The target was an AMP-binding enzyme C-terminal domain-containing protein from Chloroflexota, possibly a single domain of it. Its site combined strands and glycine-rich loops near the start of the chain. All structures and binding effects described here were computed, and however plausible, none was measured.

Target sequence: MIVSGGENIYPKVIEEVLFKHPAVADAAVIGIPDQEWGEAVKAVVQLHKGASATENELIQHCRGQVGGFELPKSVDFTDTLPRNPSGKVLKRELREPYREGQGRRVAGS

Starting design, a helical minibinder: ESEIERLVREFERLMRNGPSMRQVRRLKNKFMRLIYKVKNQIEEAEDAGDPAALDFLFGELATLGKYFRKLRRRLRRMRRRARNQ

Predicted complex (target, then binder):
Amino acid sequence: MIVSGGENIYPKVIEEVLFKHPAVADAAVIGIPDQEWGEAVKAVVQLHKGASATENELIQHCRGQVGGFELPKSVDFTDTLPRNPSGKVLKRELREPYREGQGRRVAGS
Amino acid sequence: ESEIERLVREFERLMRNGPSMRQVRRLKNKFMRLIYKVKNQIEEAEDAGDPAALDFLFGELATLGKYFRKLRRRLRRMRRRARNQ
């Protein structure tokens, strides 16, 4: 669960919409720290080999299919999503580069 | 007195006294930190299968979200005024 702008957001809702896009092979939705929103919604997307889509195309694809507060604020592209042996996406690893800047990791206390 | 009740009282005092942008931002950050804390407690209550705890914690989260939104909107208004002066 992501809390952005004081709203509860469930990644699965957004992930399911992203999977409907023909260029999307895999997707994970995470919350990253944000000074204005508390958390910002970010999608991390793997495209099919040879497919193309831009950040804006994927955001516009979500528009009208998710609530306005659920709309991704950004999209990153990756060659693979990290998964454990059971096949679950390791979202903590996806969040790692975005944890509260400047060198100290804060467990959301 | 709970930490939420303390923060809500701080909000009421701050809004009555004409706060600075720094004071509003600081309080917003306090609410943000407590939101993260309650999110962790919700995960623990889900793992424990405790529906009464979940009901209580989602109630707390709703309250915290409300005040976070008020503070965020106040900062936006104050930033606009500062640019227009």

The binder met the site with its second and third helices. Its Ile35, Phe58 and Leu61 covered the target's Met1 and Val3, while Met32 and Phe68 lay against the loops carrying target Gly5, Trp37 and Gly38. Lysines and arginines reached exposed backbone and target Glu7, Glu36 and Glu39. Each mutant was built on the current lead, initially this design, and compared with it.

Ile35→Lys replaced a second-helix side chain that packed on the target's Val3. The mutant scored far below the lead and had no reliable bound pose. A charged group was probably a poor partner for valine's nonpolar surface.

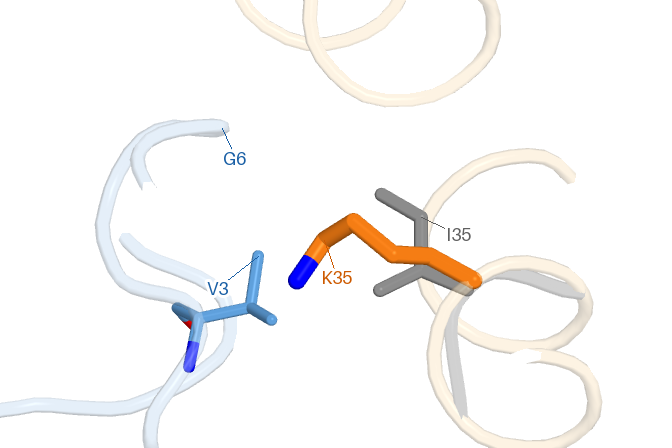
Ile35→Lys overlaid on the lead's pose near target Val3 and Gly6, with the old side chain gray, the new one orange and target residues blue. The close-ups each come from a single predicted structure, whose polar contacts are dashed; the description keeps to bonds found in a majority of the models.

In Arg33→Met/Ile35→Met/Phe68→Lys, the arginine had grazed target Gly108 and Ser109, the isoleucine had rested on Val3, and the third-helix phenylalanine had covered Gly5 and Trp37. The set was predicted to be strongly deleterious, leaving the binding mode uncertain. Disturbing two nonpolar contacts at once may explain this, though the changes could not be separated.

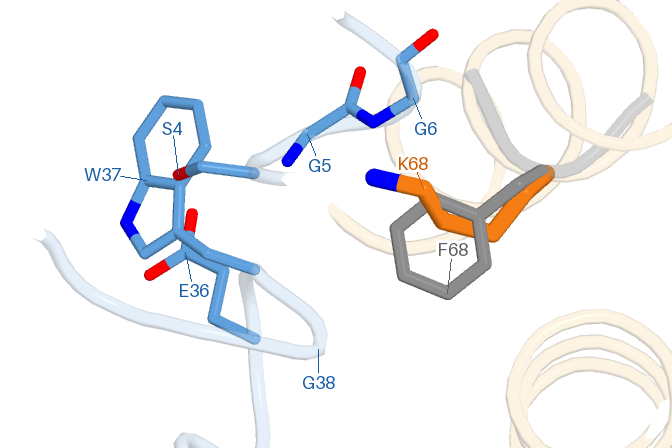
Phe68→Lys on the lead's pose, with target Gly5, Trp37 and Gly38.

Met32→His/Lys37→Thr altered a methionine lying on target Gly38 and a lysine with no lasting target contact. This mutant scored below the lead, and its placement was unsettled. The more polar histidine may have suited the glycine surface less well, but the threonine could also have contributed.

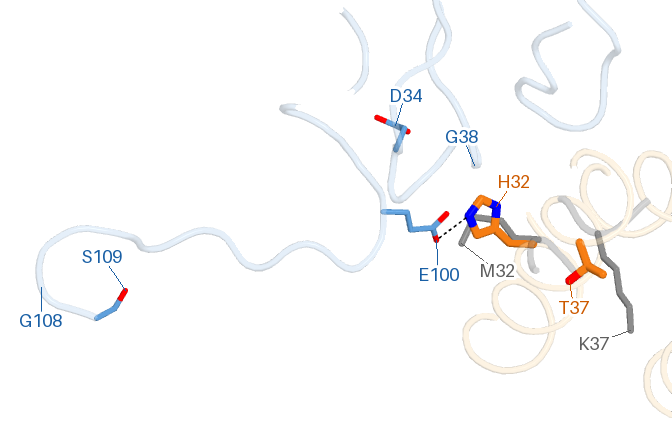
Met32→His/Lys37→Thr, with target Asp34, Gly38 and Glu100.

Tyr36→Asp/Ala48→Gln/Gly65→Gln removed a tyrosine that hydrogen-bonded to the target's Gly38 backbone and packed on Glu39. Binder Ala48 had no steady contact, and Gly65 only brushed target Gly6. The combination was predicted to be deleterious. Asp36 formed a salt bridge with target Arg99, while Gln65 packed on Val3 and Gly6 and hydrogen-bonded to Asn8. These gains perhaps failed to offset losing the tyrosine and placing an acid near Glu39.

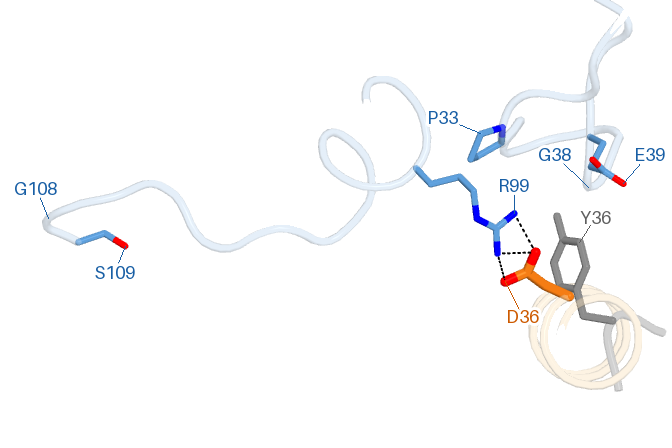
Tyr36→Asp, with target Gly38, Glu39 and Arg99.

Ile35→Leu/Lys39→Met changed two binder residues that touched target Val3. The lysine also packed on Met1, hydrogen-bonded to its backbone and paired with Glu39. The result fell far below the lead, with no dependable model of the complex. Leucine's different branching may have fitted Val3 poorly, and methionine kept the lysine's bulk without its polar bonds; either could have mattered.

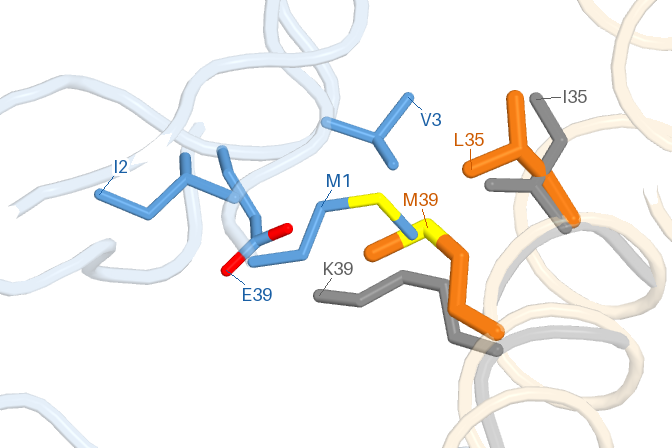
Ile35→Leu/Lys39→Met on the lead's pose, with target Met1, Val3 and Glu39.

Phe58→Val exchanged a third-helix ring that packed on target Met1. On its own, this change was predicted to be highly deleterious, and no convincing pose emerged. Valine probably reached too short a distance, and its β-branching is also less favorable in a helix.

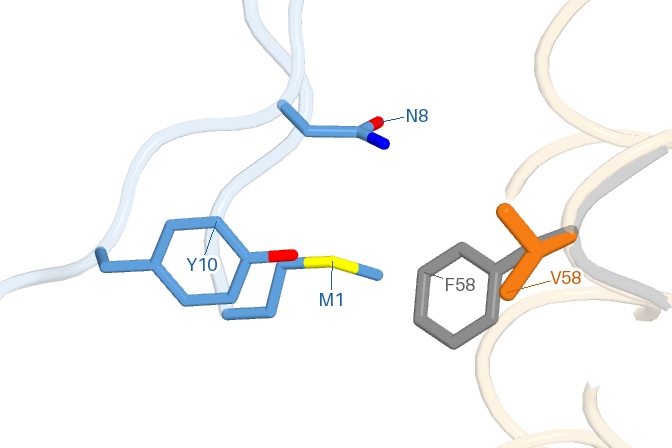
Phe58→Val on the lead's pose, with target Met1, Asn8 and Tyr10.

Gly65→Gln was next tried alone, at the position that skimmed target Gly6. It scored far below the lead and could not be placed reliably. Glutamine may have been awkwardly long so close to the loop. It had been accommodated alongside Asp36 and Gln48, however, so its fit seemed to depend on the rest of the interface.

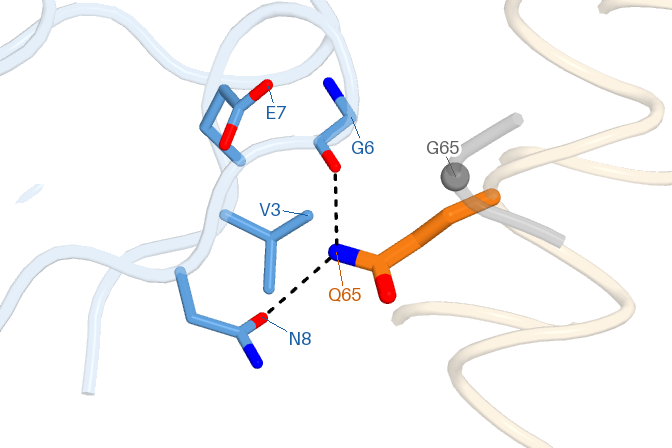
Gly65→Gln, with target Val3, Gly6, Glu7 and Asn8.

Lys39→Thr/Leu61→Ile replaced the lysine that engaged target Met1, Val3 and Glu39, and a third-helix leucine that packed on Met1 and Val3. The pair was predicted to be neutral and was not adopted. Ile61 kept the leucine's partners, Thr39 hydrogen-bonded to target Arg99, and binder Phe68 gained packing on Gly38. The lysine's bonds thus appeared replaceable.

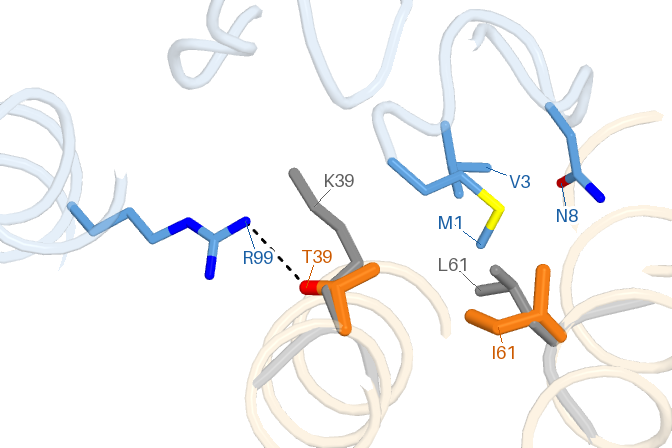
Lys39→Thr/Leu61→Ile with the lead overlaid on the mutant's pose, showing target Met1, Val3 and Arg99.

With Ile42→Met/Phe68→Ala, the residues replaced were an isoleucine at the edge of target Met1 and the ring covering Gly5 and Trp37. A strongly deleterious effect was predicted, and the pose was indeterminate. Alanine could hardly fill the ring's space, a likely cause, although Met42 was not tested separately.

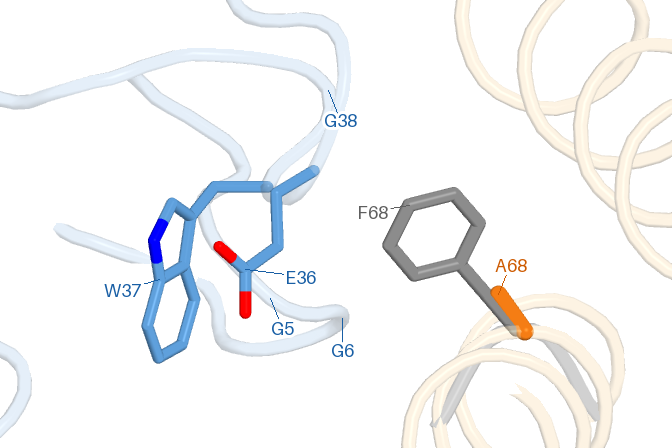
Phe68→Ala on the lead's pose, with target Gly5, Trp37 and Gly38.

Lys37→Phe/Lys39→Asp/Arg72→Pro involved the lysine without a steady partner, the lysine paired with target Glu39, and a third-helix arginine packed on Glu36 and Trp37. The mutant scored far below the lead and gave no trustworthy pose. Proline could have distorted the helix, and aspartate could have repelled Glu39.

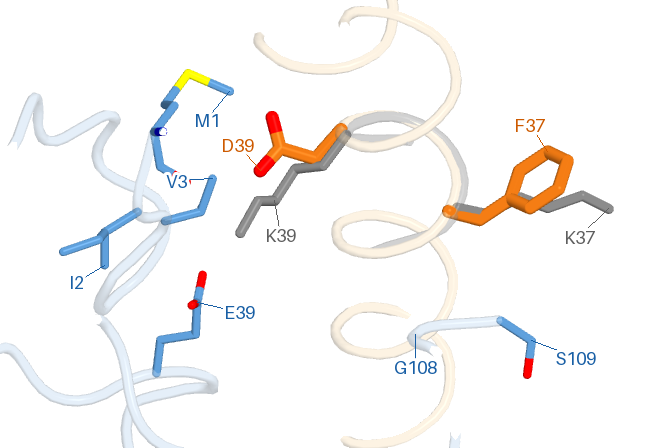
Lys37→Phe/Lys39→Asp on the lead's pose, with target Met1, Glu39 and Gly108.

Tyr36→Arg returned to the tyrosine that contacted the target's Gly38 backbone and Glu39. It was predicted to be beneficial, and the mutant became the current lead. Arg36 gave up those contacts for a salt bridge with target Glu100. A long, positive side chain probably suited these acidic surroundings, consistent with the earlier result for aspartate.

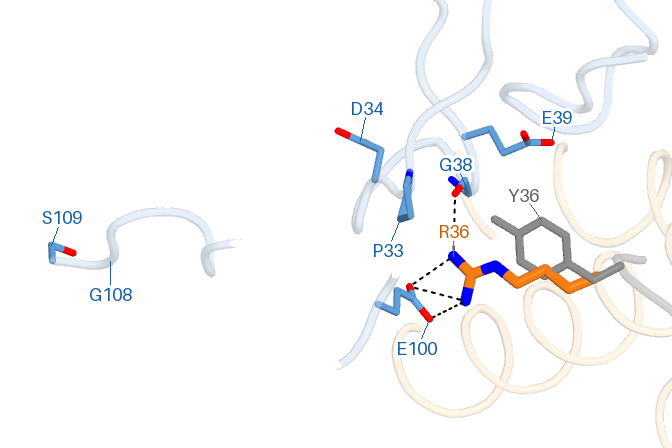
Tyr36→Arg, with target Gly38, Glu39 and Glu100.

Ile42→Ala/Leu61→Met altered the isoleucine that grazed target Met1 and the leucine that, in this lead, packed on Val3. The pair scored far below the lead, with no well-defined binding mode. A smaller residue at 42 and a more flexible one at 61 may have loosened the nonpolar patch or the packing between the helices.

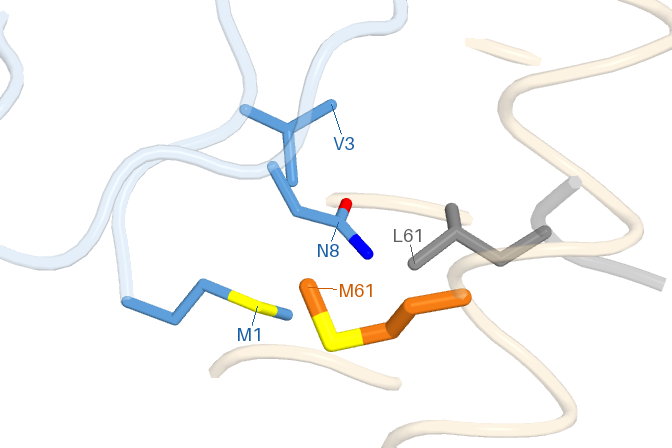
Leu61→Met, with target Met1, Val3 and Asn8.

Glu12→Asp/Met32→Phe/Gly65→Asn combined a first-helix position lacking steady target contact with the methionine on target Gly38 and the glycine beside Gly6. This mutant scored above the lead and replaced it, carrying all three changes forward. Phe32 packed on both Gly38 and Glu39. Asn65 packed on Gly6 and hydrogen-bonded to its backbone and to Asn8, while Asp12 stayed out of contact. A broad nonpolar ring and an amide shorter than glutamine plausibly fitted the loops well, but neither was isolated.

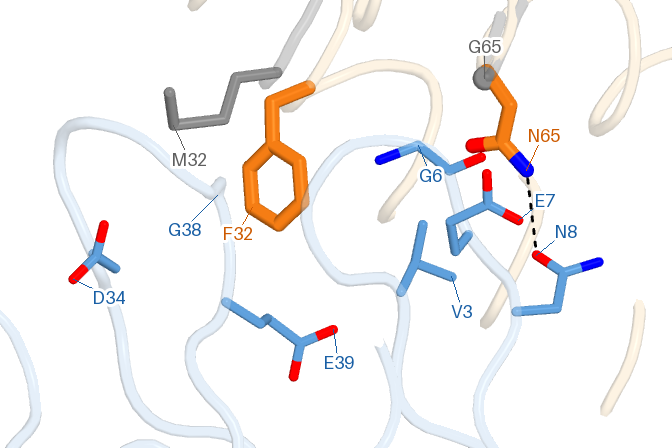
Met32→Phe/Gly65→Asn, with target Gly6, Asn8, Gly38 and Glu39.

Val38→Leu/Lys39→Ala changed a valine with no regular target contact and the lysine still bound to target Met1, Val3 and Glu39. The pair was predicted to be strongly beneficial and became the current lead. Leu38 had no steady contact either, and Ala39 only brushed Met1 and Val3. Binder Arg36 now paired with Glu39, both it and binder Glu43 hydrogen-bonded to the Met1 backbone, and Arg69 lost its packing on Gly6. Alanine may have made room for its neighbors to take over the lysine's role, and both new residues favor helices, so the credit could not be divided.

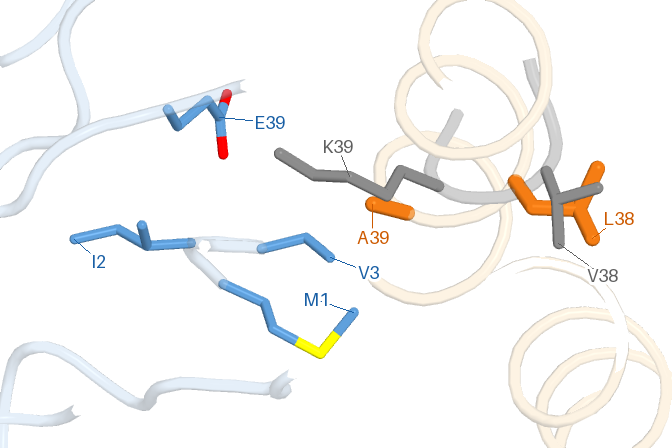
Val38→Leu/Lys39→Ala, with target Met1, Val3 and Glu39.

In Glu46→Lys/Phe58→Tyr/Asn65→Gly, the glutamate had grazed target Tyr10, the phenylalanine had by now only light contact with Met1, Asn8 and Tyr10, and the asparagine had bonded to Gly6 and Asn8. The mutant scored far below the lead. Tyr58 gained a hydrogen bond to Tyr10 and Lys46 still skimmed it, but Gly65 merely brushed Gly6. Losing the asparagine's bonds was a likely cost, though the other changes may have added to it.

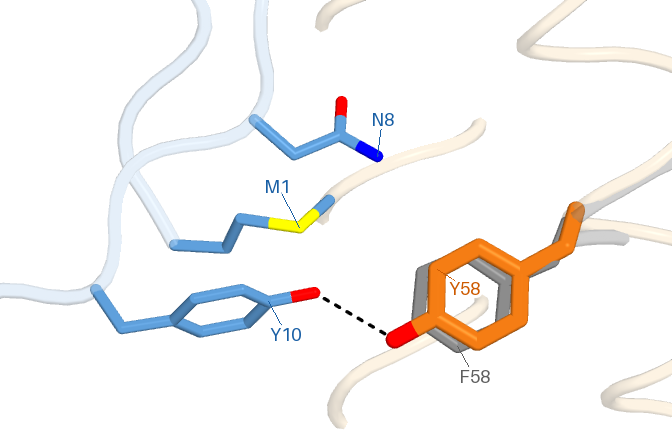
Phe58→Tyr, with target Met1, Asn8 and Tyr10.

Arg36→Leu replaced the arginine linking the target's Met1 backbone and Glu39. The prediction was strongly deleterious. Leu36 packed on Glu39 but could make neither polar bond, and binder Glu43 also lost its hydrogen bond to Met1. The arginine therefore seemed to organize a small polar network.

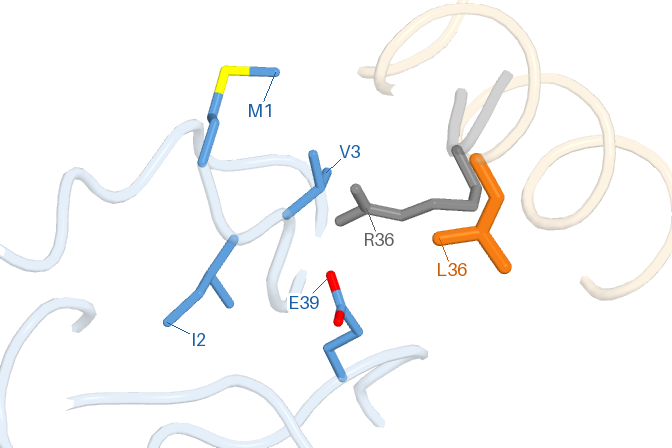
Arg36→Leu, with target Met1, Val3 and Glu39.

The best design overall carried Glu12→Asp/Met32→Phe/Tyr36→Arg/Val38→Leu/Lys39→Ala/Gly65→Asn. It scored far above the starting design, and its interface was predicted with confidence.

Final design: ESEIERLVREFDRLMRNGPSMRQVRRLKNKFFRLIRKLANQIEEAEDAGDPAALDFLFGELATLNKYFRKLRRRLRRMRRRARNQ

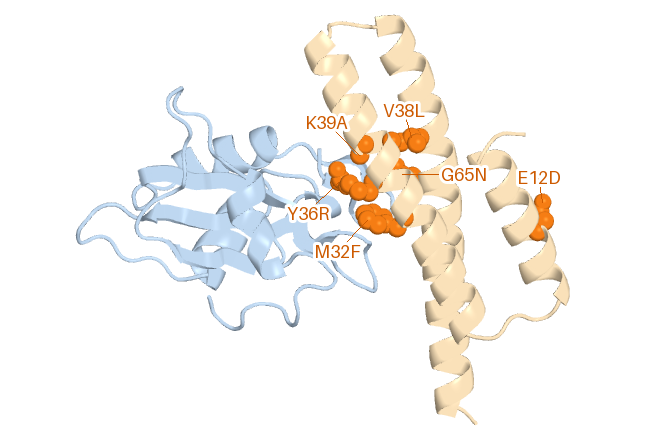
The final complex, with the target pale blue, the binder pale orange and side chains that differ from the start as orange spheres.

The predictions favored a binder that covered this target's nonpolar patches and hydrogen-bonded to its exposed backbone. Arginine at binder position 36, reaching target Met1 and Glu39, had the clearest support from single changes, along with keeping Ile35 on Val3 and a ring such as Phe58 near Met1. Phe32 on Gly38 and Glu39, the short amide of Asn65 at Gly6 and Asn8, and a small residue at 39 beside Leu38 were favored only in combinations. The retained Phe68 covered Gly5 and Trp37, Arg72 engaged Glu36 and Trp37, and Lys28, Glu43 and Arg69 supplied further bonds to the target's backbone.

The predictions argued against lysine at binder position 35, leucine at 36, valine at 58 and glutamine at 65. With less certainty, they also disfavored acids at 36 or 39, removing the ring at 68, and proline within the third helix.